User: The target is Transcription regulator PadR N-terminal domain-containing protein, from Actinomycetes.

Target sequence: MADDDTDPQPRLRSTSYAVLGLLSFGQELSGFDMKRWADWSLKFFYWAPSYSQIYGELHRLEELGLVVSRLDDNKNVQRKRGEREKRVYRITAAGERAVSAWTAEAAPEPAVLKHGIMLRAWLGHTAEPAKLREMVLAHRAQSERMRVLAEDHAQGAAPVPEWAYPVAVLNWSAQYYADEVARADTLLAELDRLAAQRKREARRKG

Starting nanobody, numbered sequentially: DVQLQASGGGSVQAGGSLRLSCVASQNVADFPFLGWYRQVPGSQRERVALIFMLSTYEAGSVEGRFTISRDNAKNSIYLQMNNLKPEDSAVYYCRAESDGSYWGQGTQVTVSS

Here is the predicted structure of the unmutated complex.
Amino acid sequence: MADDDTDPQPRLRSTSYAVLGLLSFGQELSGFDMKRWADWSLKFFYWAPSYSQIYGELHRLEELGLVVSRLDDNKNVQRKRGEREKRVYRITAAGERAVSAWTAEAAPEPAVLKHGIMLRAWLGHTAEPAKLREMVLAHRAQSERMRVLAEDHAQGAAPVPEWAYPVAVLNWSAQYYADEVARADTLLAELDRLAAQRKREARRKG
Amino acid sequence: DVQLQASGGGSVQAGGSLRLSCVASQNVADFPFLGWYRQVPGSQRERVALIFMLSTYEAGSVEGRFTISRDNAKNSIYLQMNNLKPEDSAVYYCRAESDGSYWGQGTQVTVSS
Repeated sequence: MADDDTDPQPRLRSTSYAVLGLLSFGQELSGFDMKRWADWSLKFFYWAPSYSQIYGELHRLEELGLVVSRLDDNKNVQRKRGEREKRVYRITAAGERAVSAWTAEAAPEPAVLKHGIMLRAWLGHTAEPAKLREMVLAHRAQSERMRVLAEDHAQGAAPVPEWAYPVAVLNWSAQYYADEVARADTLLAELDRLAAQRKREARRKG
Repeated sequence: DVQLQASGGGSVQAGGSLRLSCVASQNVADFPFLGWYRQVPGSQRERVALIFMLSTYEAGSVEGRFTISRDNAKNSIYLQMNNLKPEDSAVYYCRAESDGSYWGQGTQVTVSS
């Protein structure tokens, strides 16, 4: 009911704040809307949640009073035959304060690089050189696709005033993926050098 | 695989109206980004109007004259263009974006003085 200073401060994971933050842009959203939203923006730098993860976080946030929900039964909404009512969520004043405090004041946590392609390259002695090359080329291609998509999303959302900060992050993400393409090219050259060395060594033994 | 089919272009006198339609092969509610763009020869394609999530936005050059909308039951988005001017003459393209960018084939709008 009222925000009560005697309540314990909620302790939330970063994924909880990401979901709460999707609702901080001033709209009521269904879980479906939130999935589309997360896939459009968060996946480039943080997280591509499943529906199960989104609804799990929403349930916790609602228990804590940081969001509220209702069935969307607006008589002005025309539905297709067979289309179900959907639950929509809205951030509360307590939720707004929680996301604001976390954004401004949470202790910094450094980014942790978990790079699966580098892990596989690190194990390169266990694989055929051609397969390592294929792996890095596929990564390069995927990074280029992500660069283009992040740029497209930033340009598309540029006129949306509520999205100025997400646009800045999307532009940052586009640069990150451009740099991944460049790093992949450097790694390909090194893998080619190593493959030639292994081929020379194999011939000496034979 | 998303297909978009644009229609509704044509020739009109200045001050007239047209309504563009774009039918998608998938549910338009699945796309967080839907828009109309236009292009004149020799220029970059420019955004005219956008549905982003649940809100609509129109470019300043068409504000008050053009309205974007969608109809989820018909898998369609629309651009209602009123008070058309010669500088609105262009090929108009619809766009949908999610995990990739998908474009309609374009429909020509020609506004005579």

Advisor: The structures and binding effects here are a prediction model's estimates, not measurements.

User: The first design edits CDR2: F to L at position 52, Y to D at 57 and E to Y at 58. F52 rests against target W40, A157, V160 and W163. Y57 touches target V160 and hydrogen-bonds to E162, while E58 has no steady partner. What happens?

Advisor: Computed binding goes down, and the model cannot place the nanobody reliably. D57 may be repelled by target E162.

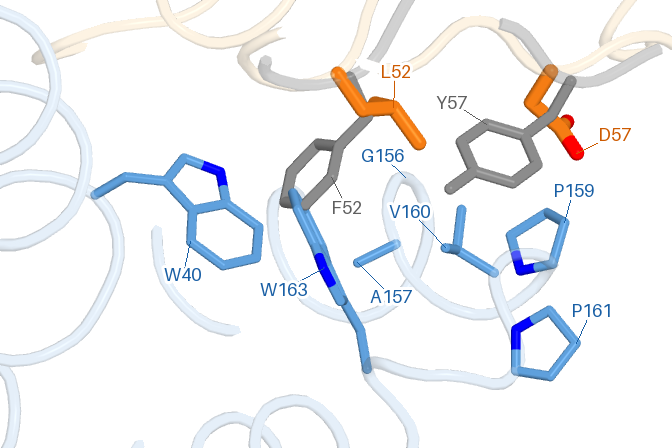
F to L at 52 and Y to D at 57 near target W40, V160 and W163, with old side chains gray, new ones orange and target residues blue. Here and below, any dashes link polar atoms that lie close in one sampled model; the text counts only contacts that most of the models share.

User: What about Y to F at 57 and R to H at 95? In CDR3, R95 forms a salt bridge with target D152.

Advisor: This is predicted to be damaging, with no dependable pose. Phenylalanine lacks the hydroxyl for target E162, and mostly neutral histidine probably replaces the salt bridge poorly.

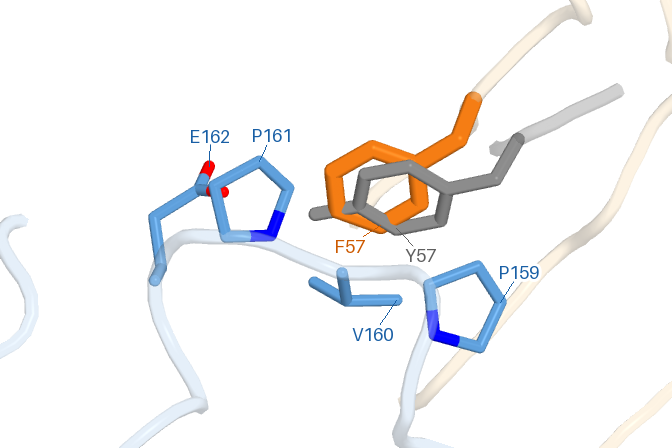
Y to F at 57 beside target V160 and E162.

User: And R to N at 95, S to F at 98 and S to N at 101? S98's backbone bonds to target H153, and S101 grazes D152.

Advisor: It comes out behind in the prediction, again with uncertain placement. Losing R95's charge is one plausible cause. The starting design remains the current lead.

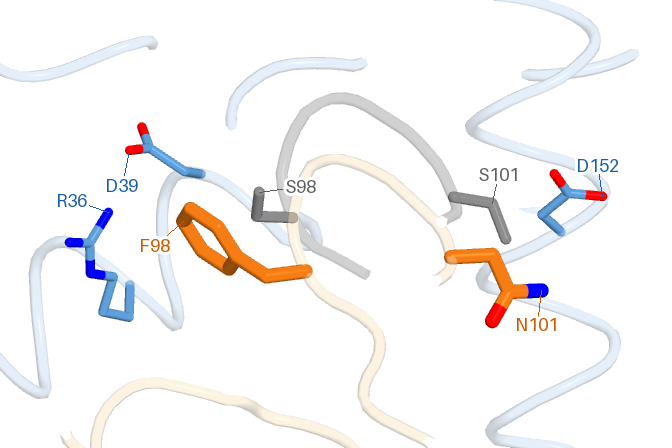
S to F at 98 and S to N at 101 near target R36, D39 and D152.

User: Next are A to E at 29 in CDR1, F to L at 52 and E to S at 97. A29 has no steady contact. E97 hydrogen-bonds to target H153 and sits against D152.

Advisor: Computed binding goes up sharply, and this becomes the current lead. S97 hydrogen-bonds to target D152, L52 keeps the hydrophobic contacts, and E29 lies near the like-charged target E83. Binder L54 now touches target L29, and binder D99 pairs with target K43. Relieving repulsion at D152 is a likely contributor, though no edit is isolated.

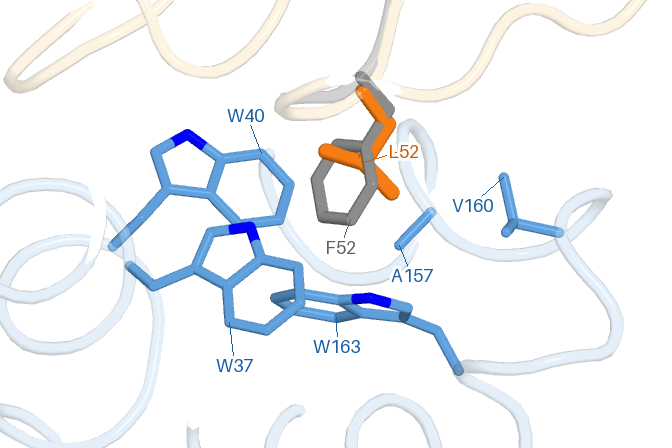
F to L at 52 among target W40, A157, V160 and W163.

User: From there, what about P to M at 32, Y to V at 57 and S to E at 97? P32 leans on target R36 and W40, Y57 bonds to E162, and S97 to D152.

Advisor: It is predicted to bind far worse, without a trustworthy pose. Restoring the acid at 97 may revive the repulsion, and valine cannot hydrogen-bond to target E162.

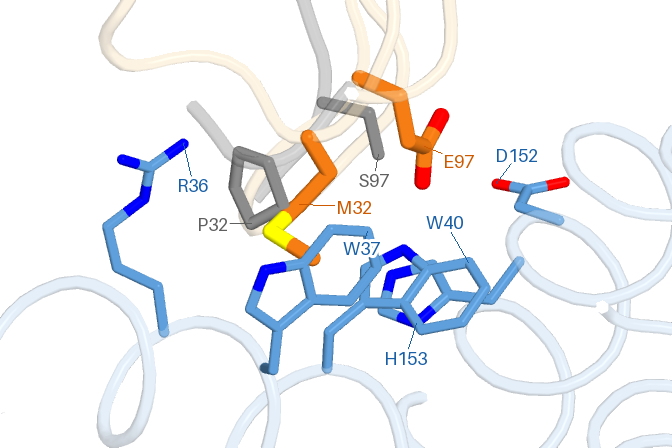
P to M at 32 and S to E at 97 near target R36, W40 and D152.

User: How about F to T at 33, Y to S at 57 and R to Y at 95? F33 contacts target W40 and G156, Y57 covers V160, and R95 holds D152 and Q155.

Advisor: These are computed to be strongly unfavorable, leaving the pose unresolved. Giving up ring contacts and the salt bridge together probably removes too much support.

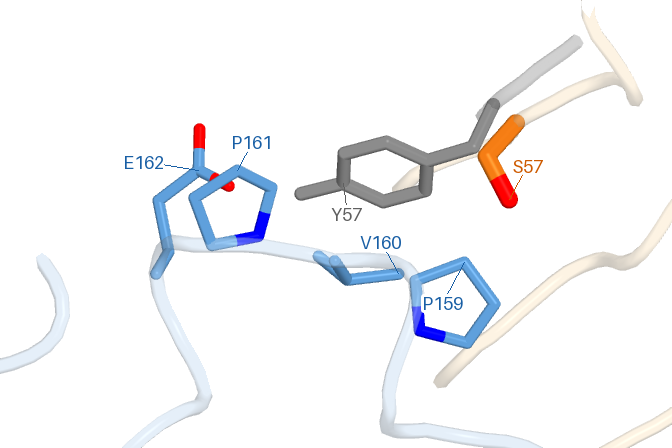
Y to S at 57 beside target V160 and E162.

User: Suppose we take L to P at 54, which touches target L29, and Y to R at 57, beside V160 and E162?

Advisor: Computed binding drops steeply. P54 touches target L29 and W37, and R57 forms a salt bridge with E162 but loses V160. Binder S55 also loses its hydrogen bond to target Q27, perhaps because proline constrains the loop.

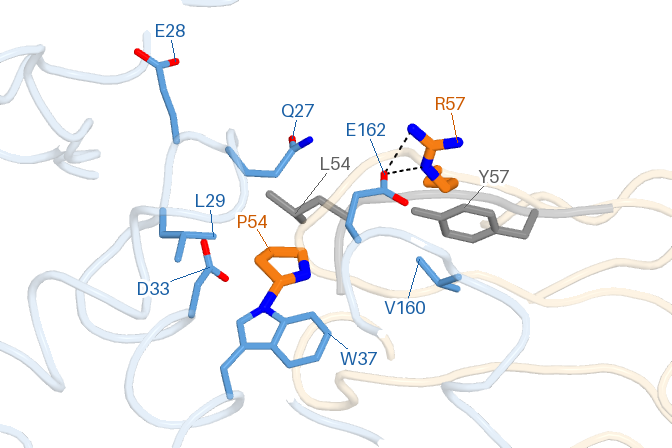
L to P at 54 and Y to R at 57 near target L29, W37 and E162.

User: What of P to L at 32 and F to I at 33, both lying against target W40?

Advisor: The pair comes out far behind in the prediction. L32 keeps target R36 and W40, but I33 only brushes W40 and G156. A flat ring probably fills this space better than a branched chain.

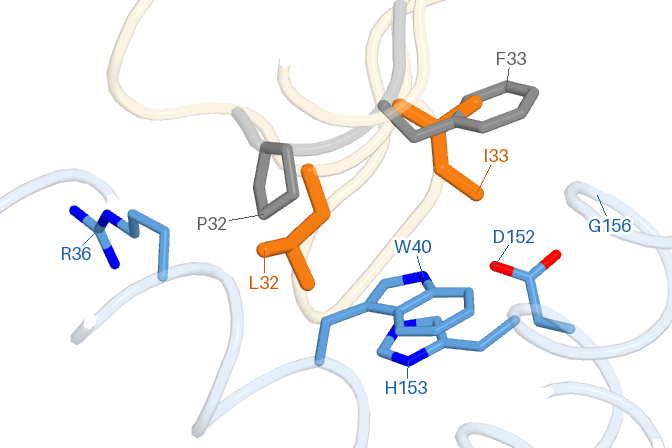
P to L at 32 and F to I at 33 near target R36, W40 and G156.

User: Then S to F at 55 and D to N at 99? S55 hydrogen-bonds to target Q27, and D99 forms a salt bridge with K43.

Advisor: This is predicted to be advantageous and becomes the current lead. F55 nestles against target F25, Q27, E162 and W163, while N99 holds K43 by a hydrogen bond. The added aromatic contact may help, though the edits cannot be separated.

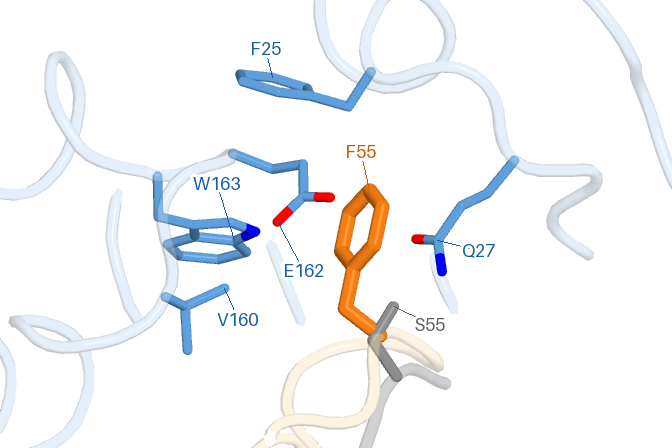
S to F at 55 among target F25, Q27, E162 and W163.

User: Now E to W at 29, F to V at 33 and G to S at 100? E29 touches target F32 and pairs with K86, though near E83. F33 meets target W40 and G156, and G100 skims L149, D152 and H153.

Advisor: Computed binding falls a long way. W29 and S100 find no steady partners, V33 keeps only target W40, and binder N27 and N75 lose bonds to target K80. Losing the salt bridge and ring may loosen CDR1.

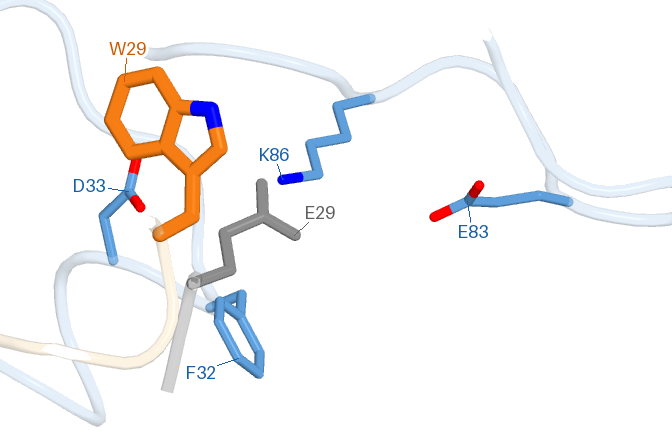
E to W at 29 near target F32, E83 and K86.

User: What about F to E at 55, Y to F at 57 and S to N at 101? F55 sits by target F25, Q27, E162 and W163, Y57 now touches P159, and S101 bonds to D152.

Advisor: It is predicted to bind much worse. E55 retains only target Q27, F57 shifts to V160, and N101 still bonds to D152. Binder R95 loses target Q155. An acid probably suits the aromatic patch beside E162 poorly.

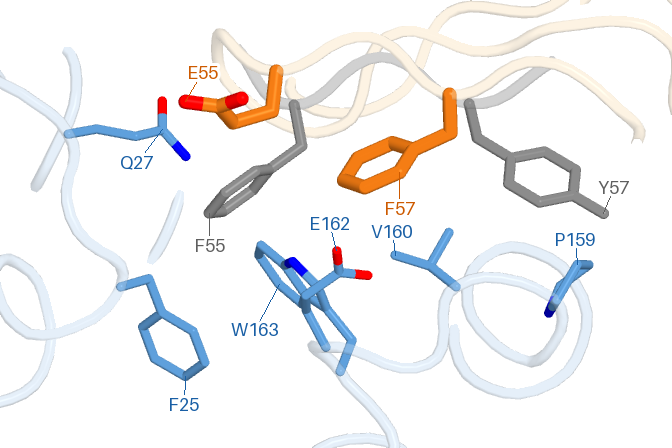
F to E at 55 and Y to F at 57 near target F25, V160 and E162.

User: And M to V at 53, S to M at 97 and G to K at 100? M53 contacts target D33 and W37, S97 now hydrogen-bonds to W40, and G100 makes only glancing contact.

Advisor: These are computed to be highly unfavorable. V53 keeps only target W37, K100 has no steady partner, and M97 presses against W40 and D152 without a hydrogen bond. Position 97 may need something small and polar.

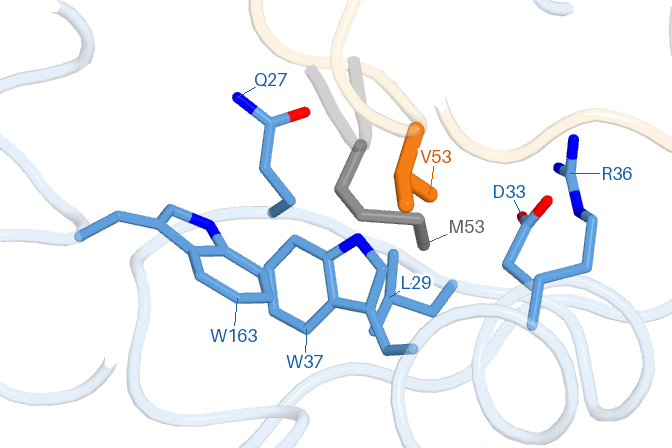
M to V at 53 near target D33 and W37.

User: How about F to S at 55, in the aromatic patch, with S to Y at 98, whose backbone bonds to target H153?

Advisor: This is predicted to be tolerated, scarcely differing from the current lead, which stays. S55 regains its bond to target Q27. Y98 keeps the backbone bond, touches target R36 and hydrogen-bonds to D39, possibly offsetting the lost ring.

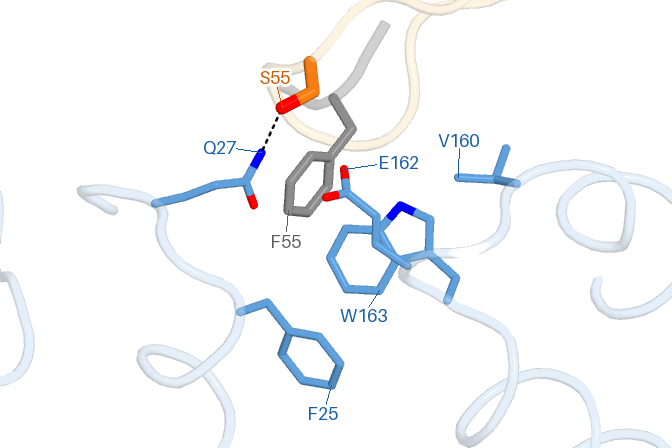
F to S at 55 near target F25, Q27 and W163.

User: What about F to Y at 55, beside target F25 and W163, and R to I at 95, which grips D152 and Q155?

Advisor: Computed binding goes down heavily. Y55 touches target Q27, V160 and E162 but leaves F25 and W163. I95 makes no steady contact, so the lost polar network is a likely cost.

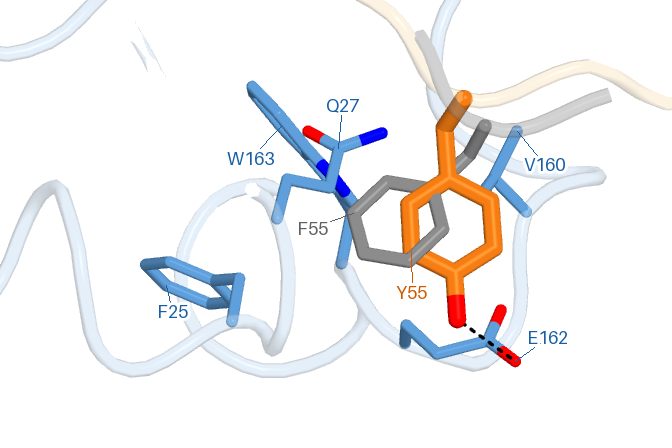
F to Y at 55 near target Q27, V160 and E162.

User: And R to Y at 95 with N to T at 99, which hydrogen-bonds to target K43?

Advisor: The design lands far behind in the prediction. Y95 has no steady partner, and T99 only grazes target K43 and L149. Neither seems able to supply the polar bonds it replaces.

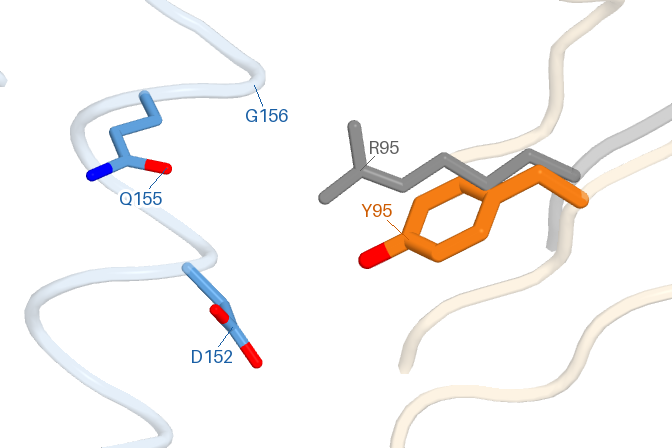
R to Y at 95 near target D152 and Q155.

User: What about M to T at 53 and L to G at 54? M53 touches target D33 and W37, while L54 lies against Q27 and bonds to it through the backbone.

Advisor: It is predicted to bind better and becomes the current lead. T53 keeps target W37, hydrogen-bonds to W163 and takes over the backbone bond to Q27, which G54 merely brushes. Binder E29 and S97 gain backbone bonds to target R36 and W40 respectively, while binder S98 loses its bond to H153. Glycine's flexibility may help threonine settle.

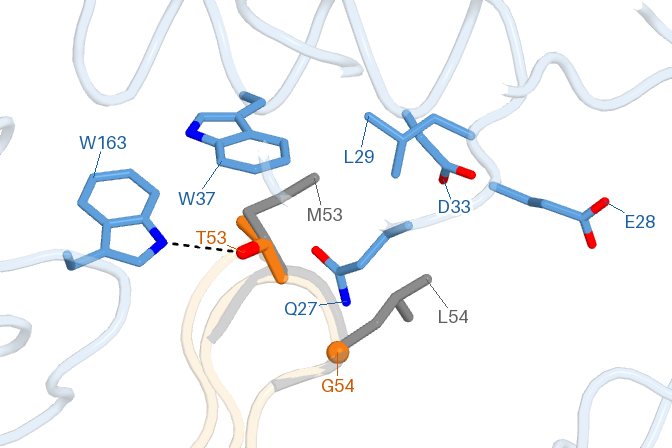
M to T at 53 and L to G at 54 near target Q27, W37 and W163.

User: Which design is best overall?

Advisor: This last one, predicted to bind far better than the start, with a confidently modelled interface. It carries E29, L52, T53, G54, F55, S97 and N99.

Final sequence: DVQLQASGGGSVQAGGSLRLSCVASQNVEDFPFLGWYRQVPGSQRERVALILTGFTYEAGSVEGRFTISRDNAKNSIYLQMNNLKPEDSAVYYCRASSNGSYWGQGTQVTVSS

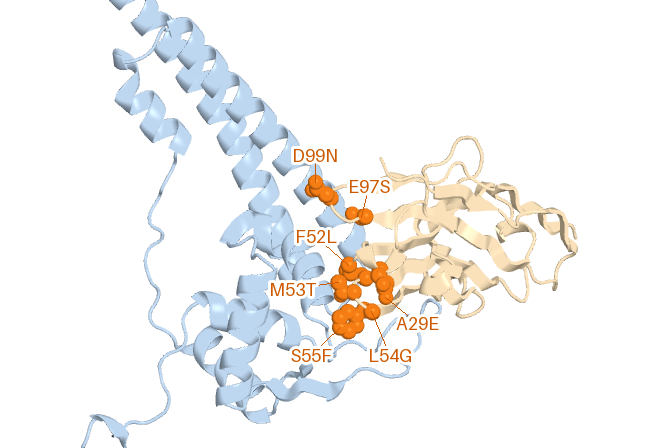
The final complex, with the target pale blue, the binder pale orange and changed side chains as orange spheres.

User: What does this target want from a binder?

Advisor: The predictions favor a hydrophobic center: binder P32 and aromatic F33 against target W40, and L52 among W40, A157, V160 and W163. Beside it, they favor small T53 and G54 near target Q27, and Y57 by P159. F55 suits the patch at target F25, though serine is tolerated there alongside Y98.

On the polar side, they favor binder R95 bridging to target D152, a small hydrogen-bonding S97 by W40 and H153, and N99 reaching K43. They disfavor replacing R95 or Y57, shrinking F33, enlarging G100 and putting acids near target D152 or E162. Since every design combines edits, these preferences remain inferences.